Edits to a minibinder against ACP S-malonyltransferase

A tryptophan at the end of a target helix was the most distinctive residue of this site, with binder side chains gathered around it. The target was ACP S-malonyltransferase from a Phycisphaerales bacterium, possibly a single domain of it, and the binder was a 72-residue miniprotein. All structures and binding effects described here were predicted by computation, not measured.

Target sequence: MSNPLVILCPGQGAQIVGMGKAWHDASPEARAVFQAADRQLGSRLGAPLSELCFSGPPERLNKTDVSQPAIFVASIACWKGLLAKWQFGEGEIPIAASAGLSLGEYSALVVAGAMSFEEGLELVTLRGRAMQDAAEASPGGMVALIGADEAQAVARARKICADPHHVIEVRPVGWRWRR

Starting binder sequence: MEAEARRELERAAEAFRDEDEPFIFLYLDPYNMELYVMYTDDDGNLTFLPIDFDDDDDDSEAEEEVISRLRR

The predicted pose of the binder on its target:
Amino acid sequence: MSNPLVILCPGQGAQIVGMGKAWHDASPEARAVFQAADRQLGSRLGAPLSELCFSGPPERLNKTDVSQPAIFVASIACWKGLLAKWQFGEGEIPIAASAGLSLGEYSALVVAGAMSFEEGLELVTLRGRAMQDAAEASPGGMVALIGADEAQAVARARKICADPHHVIEVRPVGWRWRR
Amino acid sequence: MEAEARRELERAAEAFRDEDEPFIFLYLDPYNMELYVMYTDDDGNLTFLPIDFDDDDDDSEAEEEVISRLRR
Repeated sequence: MSNPLVILCPGQGAQIVGMGKAWHDASPEARAVFQAADRQLGSRLGAPLSELCFSGPPERLNKTDVSQPAIFVASIACWKGLLAKWQFGEGEIPIAASAGLSLGEYSALVVAGAMSFEEGLELVTLRGRAMQDAAEASPGGMVALIGADEAQAVARARKICADPHHVIEVRPVGWRWRR
Repeated sequence: MEAEARRELERAAEAFRDEDEPFIFLYLDPYNMELYVMYTDDDGNLTFLPIDFDDDDDDSEAEEEVISRLRR
């Protein structure tokens, strides 16, 4: 039997100018992920997402409305590039669990096949916008800016990542992925 | 980046220690073509493995070890 894979997806704080460029330049599959993200987001962030990832400026990339989709897209590009480099097809690797810190929960859901790339990208973009708006409106408090679809995704991802170790799906996910 | 990946991988390995299966733990680092892996070797020891992908390199023993375990 093959060794099952457990995948950890980074969250807020992992962003840095230049991120994803090496995979983008070396892998057509990673490049396609960035191209799809740029098509979906257009000018919603003020510039193409790929440009913000590769060239910054850092003060824009470090704002949570940009960093959340940026980390998400770069993580999925890395994953797709890796699959292609190692010559694995979609679903060929037995994934026992995936987990993510904060926005990385959405990356984990996409990697696990529980959510489409397009759906995940939309949710992290809305999440980033809402949290940025809350930060600008009330420096002393958090405001829960949640739509129904985002609330469902957040609730599922929160259950996955409630463990302070950022690995939630140990017992139920390992057994349930076989279903 | 490496230190954070190692910490998170160690936490994941500890969370899975009661499982009978030998898992491979992978940290997706979005910055470089680098990969951070942790797995239990044939002696039962956790091994931390940073993998750096060069454009003309091929054959890191570490990379082939991970691929082999995924394909068994």

In the starting model, binder residues 24–28 paired through backbone hydrogen bonds with target residues Pro4 to Leu8. The following binder loop lay near target Pro10, Met19 and Trp23, and the binder's second helix covered that tryptophan, Trp86. The starting design served as the first lead.

Step 1. The edits were Phe16→His/Glu63→Tyr. Binder Phe16 had rested on target Val6, while Glu63 had formed a salt bridge with target Lys85 and a hydrogen bond with Trp86. The variant scored about level with the current lead and was set aside. His16 only grazed target Trp177, and Tyr63 lay against Trp86 and hydrogen-bonded to the Lys85 backbone. The salt bridge appeared dispensable, or the new bond compensated for it.

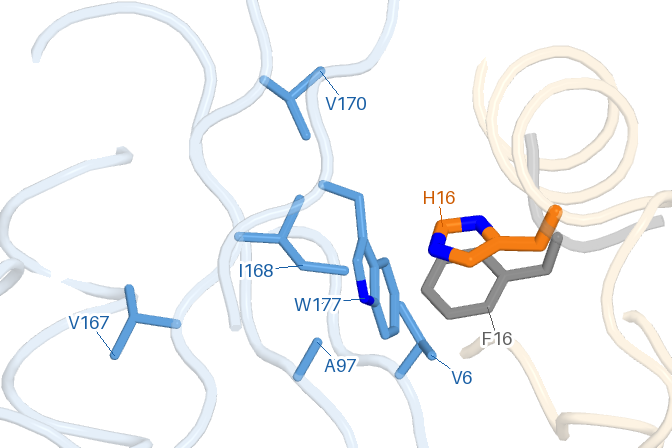
Phe16→His near target Val6, Ala97 and Trp177, with the old side chain in gray, the new one in orange and target residues in blue. Dashes in these pictures mark polar contacts in a single prediction; the text goes by what most predictions agree on, which may be fewer bonds.

Step 2. In Phe25→Tyr/Arg69→Ala, the original residues had touched target Val6 and Asn3, respectively. Predicted binding was essentially unchanged, and neither edit was kept. Both replacements preserved those contacts. Position 69 hydrogen-bonded to Asn3 through its backbone, which probably made the long arginine side chain unnecessary.

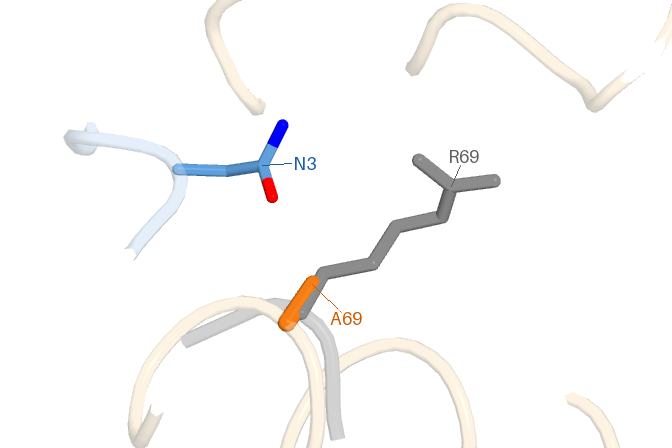
Arg69→Ala beside target Asn3.

Step 3. Glu34→Thr/Ile67→Leu replaced a glutamate with no lasting target contact and an isoleucine lying against target Trp86. The variant outperformed the current lead in silico and took its place. Thr34 remained off the interface, whereas Leu67 touched both Trp86 and target Phe88. Leucine branches farther from the backbone and favors helices, so it may have suited this aromatic patch, although the edits were not tested separately.

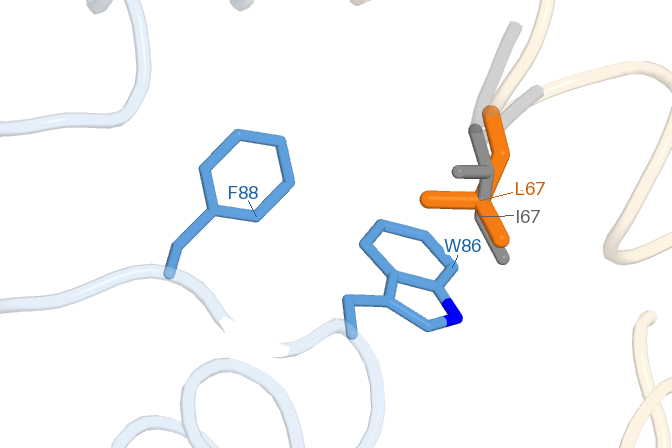
Ile67→Leu with target Trp86 and Phe88.

Step 4. The next pair was Phe23→Tyr/Leu26→Lys. Binder Phe23 had covered target Pro4, Val6 and Ala96; Leu26 had touched target Leu5 and paired with the Val6 and Leu8 backbone. These edits were predicted to diminish binding sharply and were discarded. Tyr23 and Lys26 retained those contacts, and the lysine also reached Trp86. Placing a charge among nonpolar side chains was the likelier cause, though the tyrosine could not be cleared.

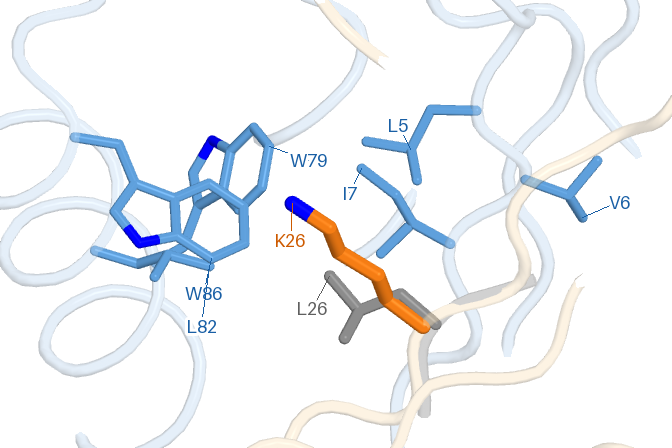
Leu26→Lys among target Leu5, Ile7, Trp79, Leu82 and Trp86.

Step 5. Glu21→Pro/Leu26→Ile changed a loop residue that had brushed target Pro4, along with the strand leucine next to target Leu5. This design scored above the current lead, and both edits were carried forward. Pro21 made only faint contact with target Ser2 to Pro4, while Ile26 kept the backbone pairing and added target Ile7 and Trp86. A nonpolar, β-branched residue plausibly suited the strand, and proline may have stiffened the loop before it.

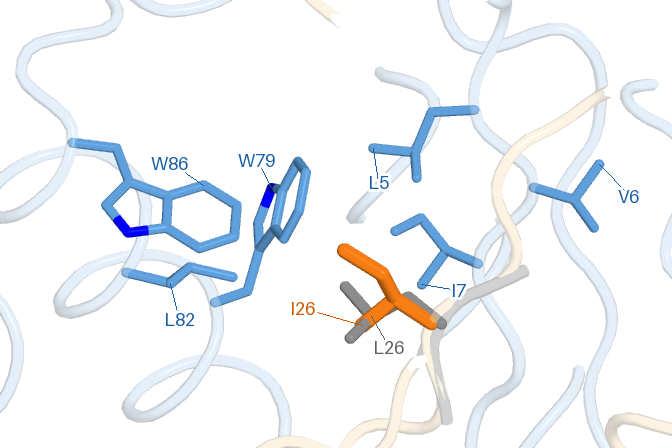
Leu26→Ile facing target Leu5, Ile7 and Trp86.

Step 6. Phe23→Gln/Ile24→Val altered the phenylalanine over target Pro4, Val6 and Ala96 and the isoleucine against target Asn3 and Leu5. The pair underperformed the current lead in silico and was dropped. Gln23 no longer reached Ala96, and Val24 lost Asn3 while retaining its backbone bonds. Reduced nonpolar coverage at either position could have been responsible.

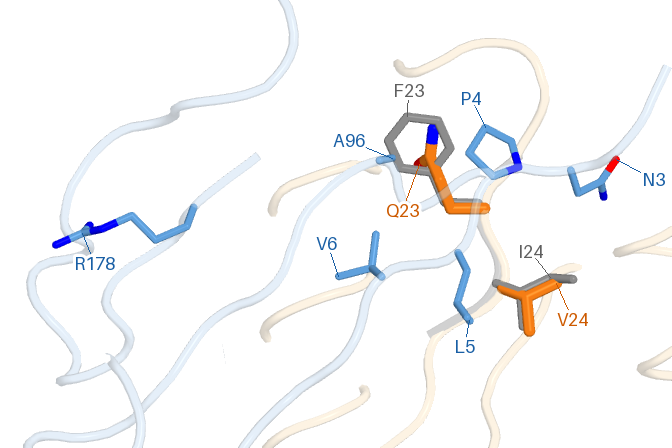
Phe23→Gln/Ile24→Val along target Asn3 to Val6 and Ala96.

Step 7. The edits were Leu28→Ser/Tyr31→Lys. Binder Leu28 had nestled against target Ile7 and Trp79 and bonded to the Leu8 backbone; Tyr31 had touched target Ile16, Gly18 and Met19 and bonded to the Gly20 backbone. The design scored far below the current lead, which was retained. Ser28 kept only its backbone bond, and Lys31 shifted toward target Gly13 and Ala14, holding on to Ile16. Replacing two bulky hydrophobic groups with polar ones probably left nonpolar surface uncovered.

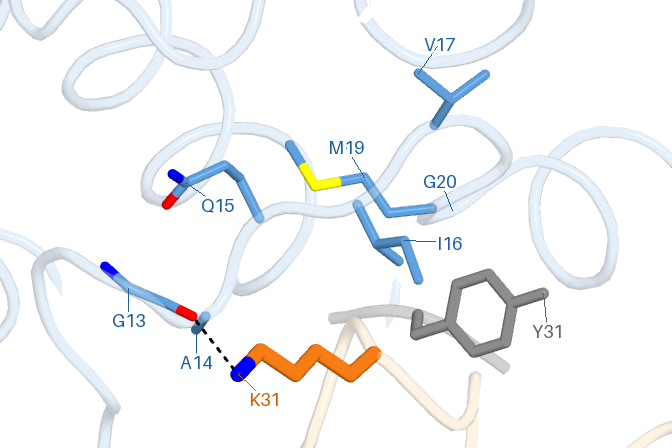
Tyr31→Lys by target Gly13, Ala14, Ile16, Met19 and Gly20.

Step 8. In Ile26→Val/Arg72→Leu, the isoleucine had touched target Leu5, Ile7 and Trp86, and the arginine had made backbone bonds with target Met1 and Ser2. No clear change in binding was predicted, so the lead stood. Val26 kept Leu5 and the strand pairing but lost Ile7 and Trp86, and Leu72 merely skimmed Ser2. The extra reach of Ile26 thus seemed less important than its nonpolar, strand-favoring character.

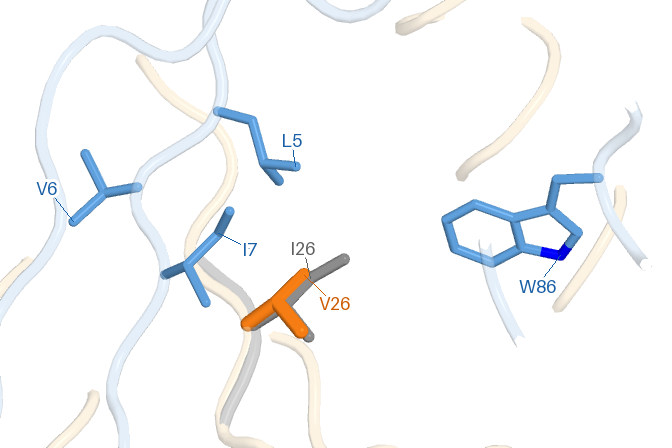
Ile26→Val near target Leu5, Ile7 and Trp86.

Step 9. Pro30→Leu/Asn32→Gly edited the loop after the strand. Binder Pro30 had sat among target Pro10, Ala14, Met19 and Ala74, and Asn32 had a backbone hydrogen bond involving target Trp23. The edits were predicted to boost binding, and the variant became the current lead. Leu30 kept the proline's contacts, including a backbone bond to target Gly20, and extended to Ile71 and Ser75. Gly32 lost its hydrogen bond, and binder Tyr31 lost Met19 and Gly20. Fuller occupation of the pocket probably outweighed these losses, perhaps helped by glycine's flexibility.

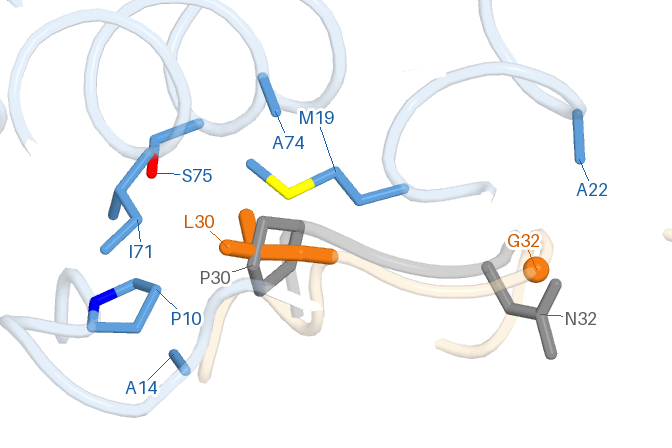
Pro30→Leu/Asn32→Gly with target Pro10, Met19, Ala22, Ile71, Ala74 and Ser75.

Step 10. Arg11→Ala/Phe53→Leu replaced an arginine away from the interface and a phenylalanine spanning target Trp23, Leu82, Lys85 and Trp86. The result was on a par with the current lead in silico and was not adopted. Ala11 stayed clear of the target, and Leu53 touched only Trp23 and Lys85. A smaller nonpolar side chain apparently sufficed there.

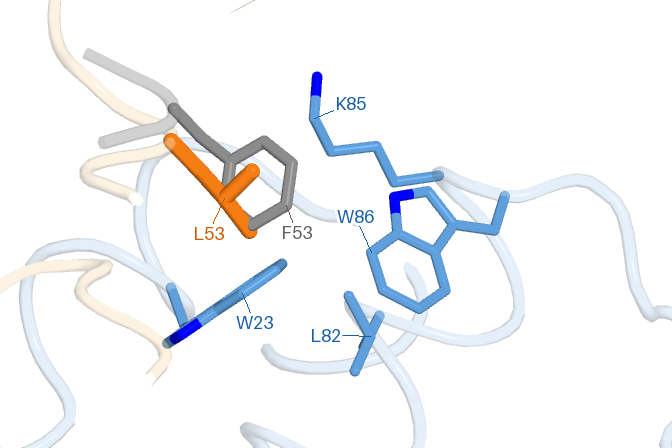
Phe53→Leu beside target Trp23, Leu82, Lys85 and Trp86.

Step 11. Met38→Leu/Ile51→Leu changed two strand residues that had made no persistent target contact. The variant scored much like the current lead, which stayed in place. Leu38 remained off the interface and Leu51 reached target Trp86, but binder Leu35 lost Trp86 and Leu70 lost Phe88. Contact around the tryptophan seemed redistributed rather than improved.

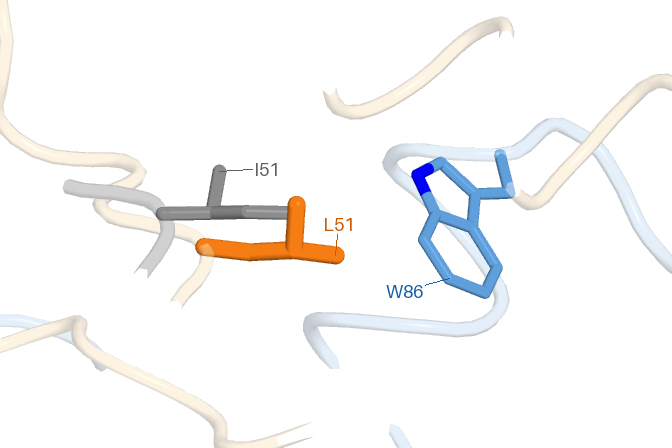
Ile51→Leu next to target Trp86.

Step 12. Glu8→Gln/Phe53→Leu combined a change at a glutamate that had grazed target Leu8 with removal of the ring by target Trp23, Leu82, Lys85 and Trp86. Predicted binding held steady, and the edits were not kept. Gln8 met target Leu101, and Leu53 again touched only Trp23 and Lys85. The repeat supported the inference that position 53 did not require an aromatic ring.

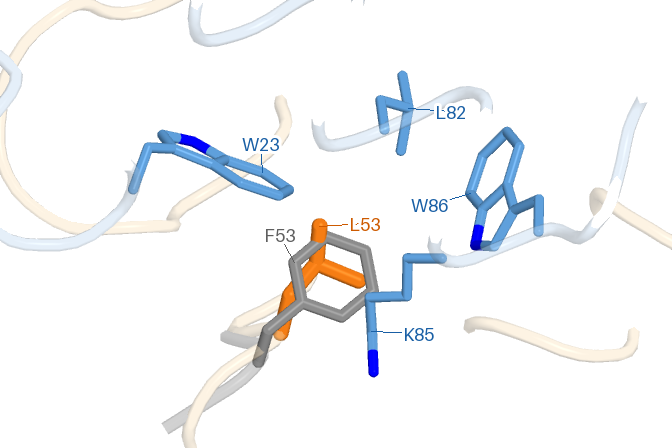
Phe53→Leu with target Trp23, Leu82, Lys85 and Trp86.

Step 13. In Glu8→Asp/Leu28→Gly, the glutamate had lightly touched target Leu8, while the leucine had lain against target Ile7, Cys78 and Trp79 and bonded to the Leu8 backbone. The variant underperformed the current lead in silico and was rejected. Asp8 met target Trp175, but Gly28 held no stable contact, even through its backbone. As with serine, a vacated hydrophobic pocket was the probable cost.

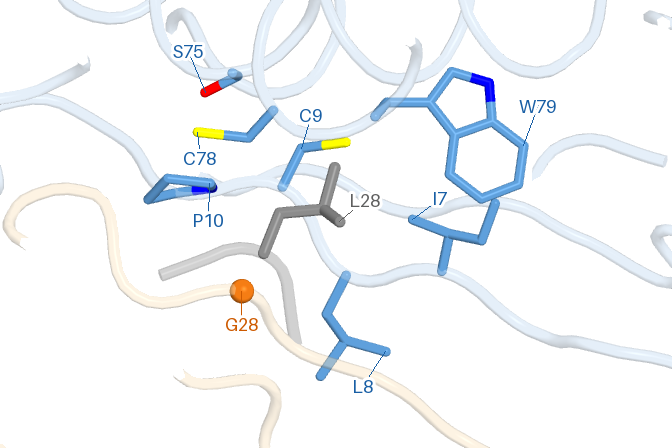
Leu28→Gly by target Ile7, Leu8, Cys78 and Trp79.

Step 14. Pro22→Thr/Leu28→Tyr changed a proline whose backbone had bonded to target Asn3, and the same leucine by target Ile7, Cys78 and Trp79. A large drop in binding was predicted, leaving the lead unchanged. Thr22 touched Asn3 without the hydrogen bond. Tyr28 kept the leucine's side-chain partners but lost the backbone bond to target Leu8. Its bulkier ring may have pushed the strands apart, although the lost proline could also have contributed.

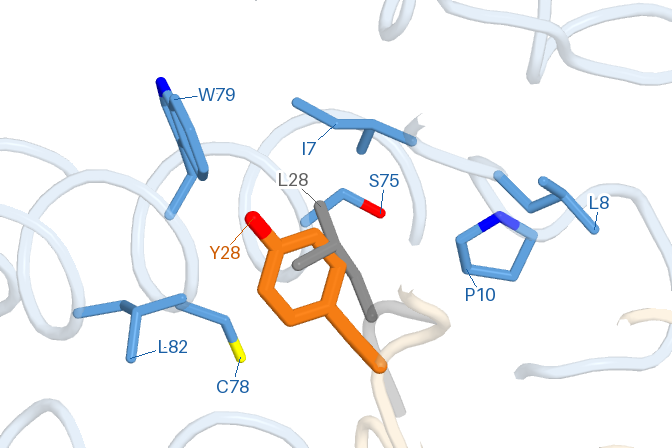
Leu28→Tyr among target Ile7, Leu8, Cys78 and Trp79.

Step 15. The edits were Ile24→Thr/Glu63→Val. Binder Ile24 had touched target Asn3 and Leu5, and Glu63 had made polar bonds with target Lys85 and Trp86. This design scored below the current lead and was set aside. Thr24 kept Leu5 and the strand pairing but, like valine earlier, lost Asn3; Val63 only brushed Trp86. Because the salt bridge had been lost without penalty in steps 1 and 2, the smaller, more polar residue at 24 was the stronger suspect.

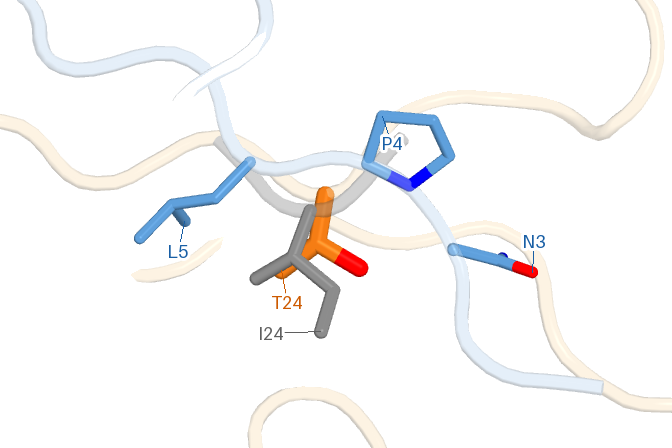
Ile24→Thr along target Asn3, Pro4 and Leu5.

The best design came from step 9 and carried Glu21→Pro/Leu26→Ile/Pro30→Leu/Asn32→Gly/Glu34→Thr/Ile67→Leu. It scored far above the starting binder, and its interface was predicted with confidence.

Final binder sequence: MEAEARRELERAAEAFRDEDPPFIFIYLDLYGMTLYVMYTDDDGNLTFLPIDFDDDDDDSEAEEEVLSRLRR

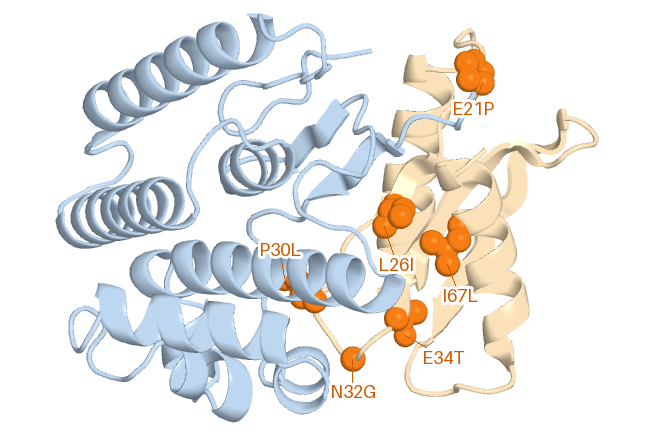
The final complex, with the target in pale blue, the binder in pale orange and side chains that differ from the start as orange spheres.

Overall, the predictions favored a binder strand paired with target Pro4 to Leu8 and lined with well-fitted nonpolar side chains: an aromatic Phe23, isoleucine at 24, isoleucine or valine at 26, and leucine at 28. Beyond the strand, they favored Leu30 reaching target Ile71 and Ser75, with Tyr31 retained beside it, and a nonpolar helix face, including Leu67, over target Trp86 and Phe88. Binder positions 16, 25, 53, 69 and 72 tolerated the substitutions tried, and the salt bridge to target Lys85 appeared optional. The predictions disfavored designs with a charge at binder position 26 or 31, smaller or more polar residues at 23 and 24, or a residue at 28 much smaller or larger than leucine. Since every edit was made as part of a pair, these preferences remained inferences, best supported at position 28, where all three replacements accompanied a predicted loss.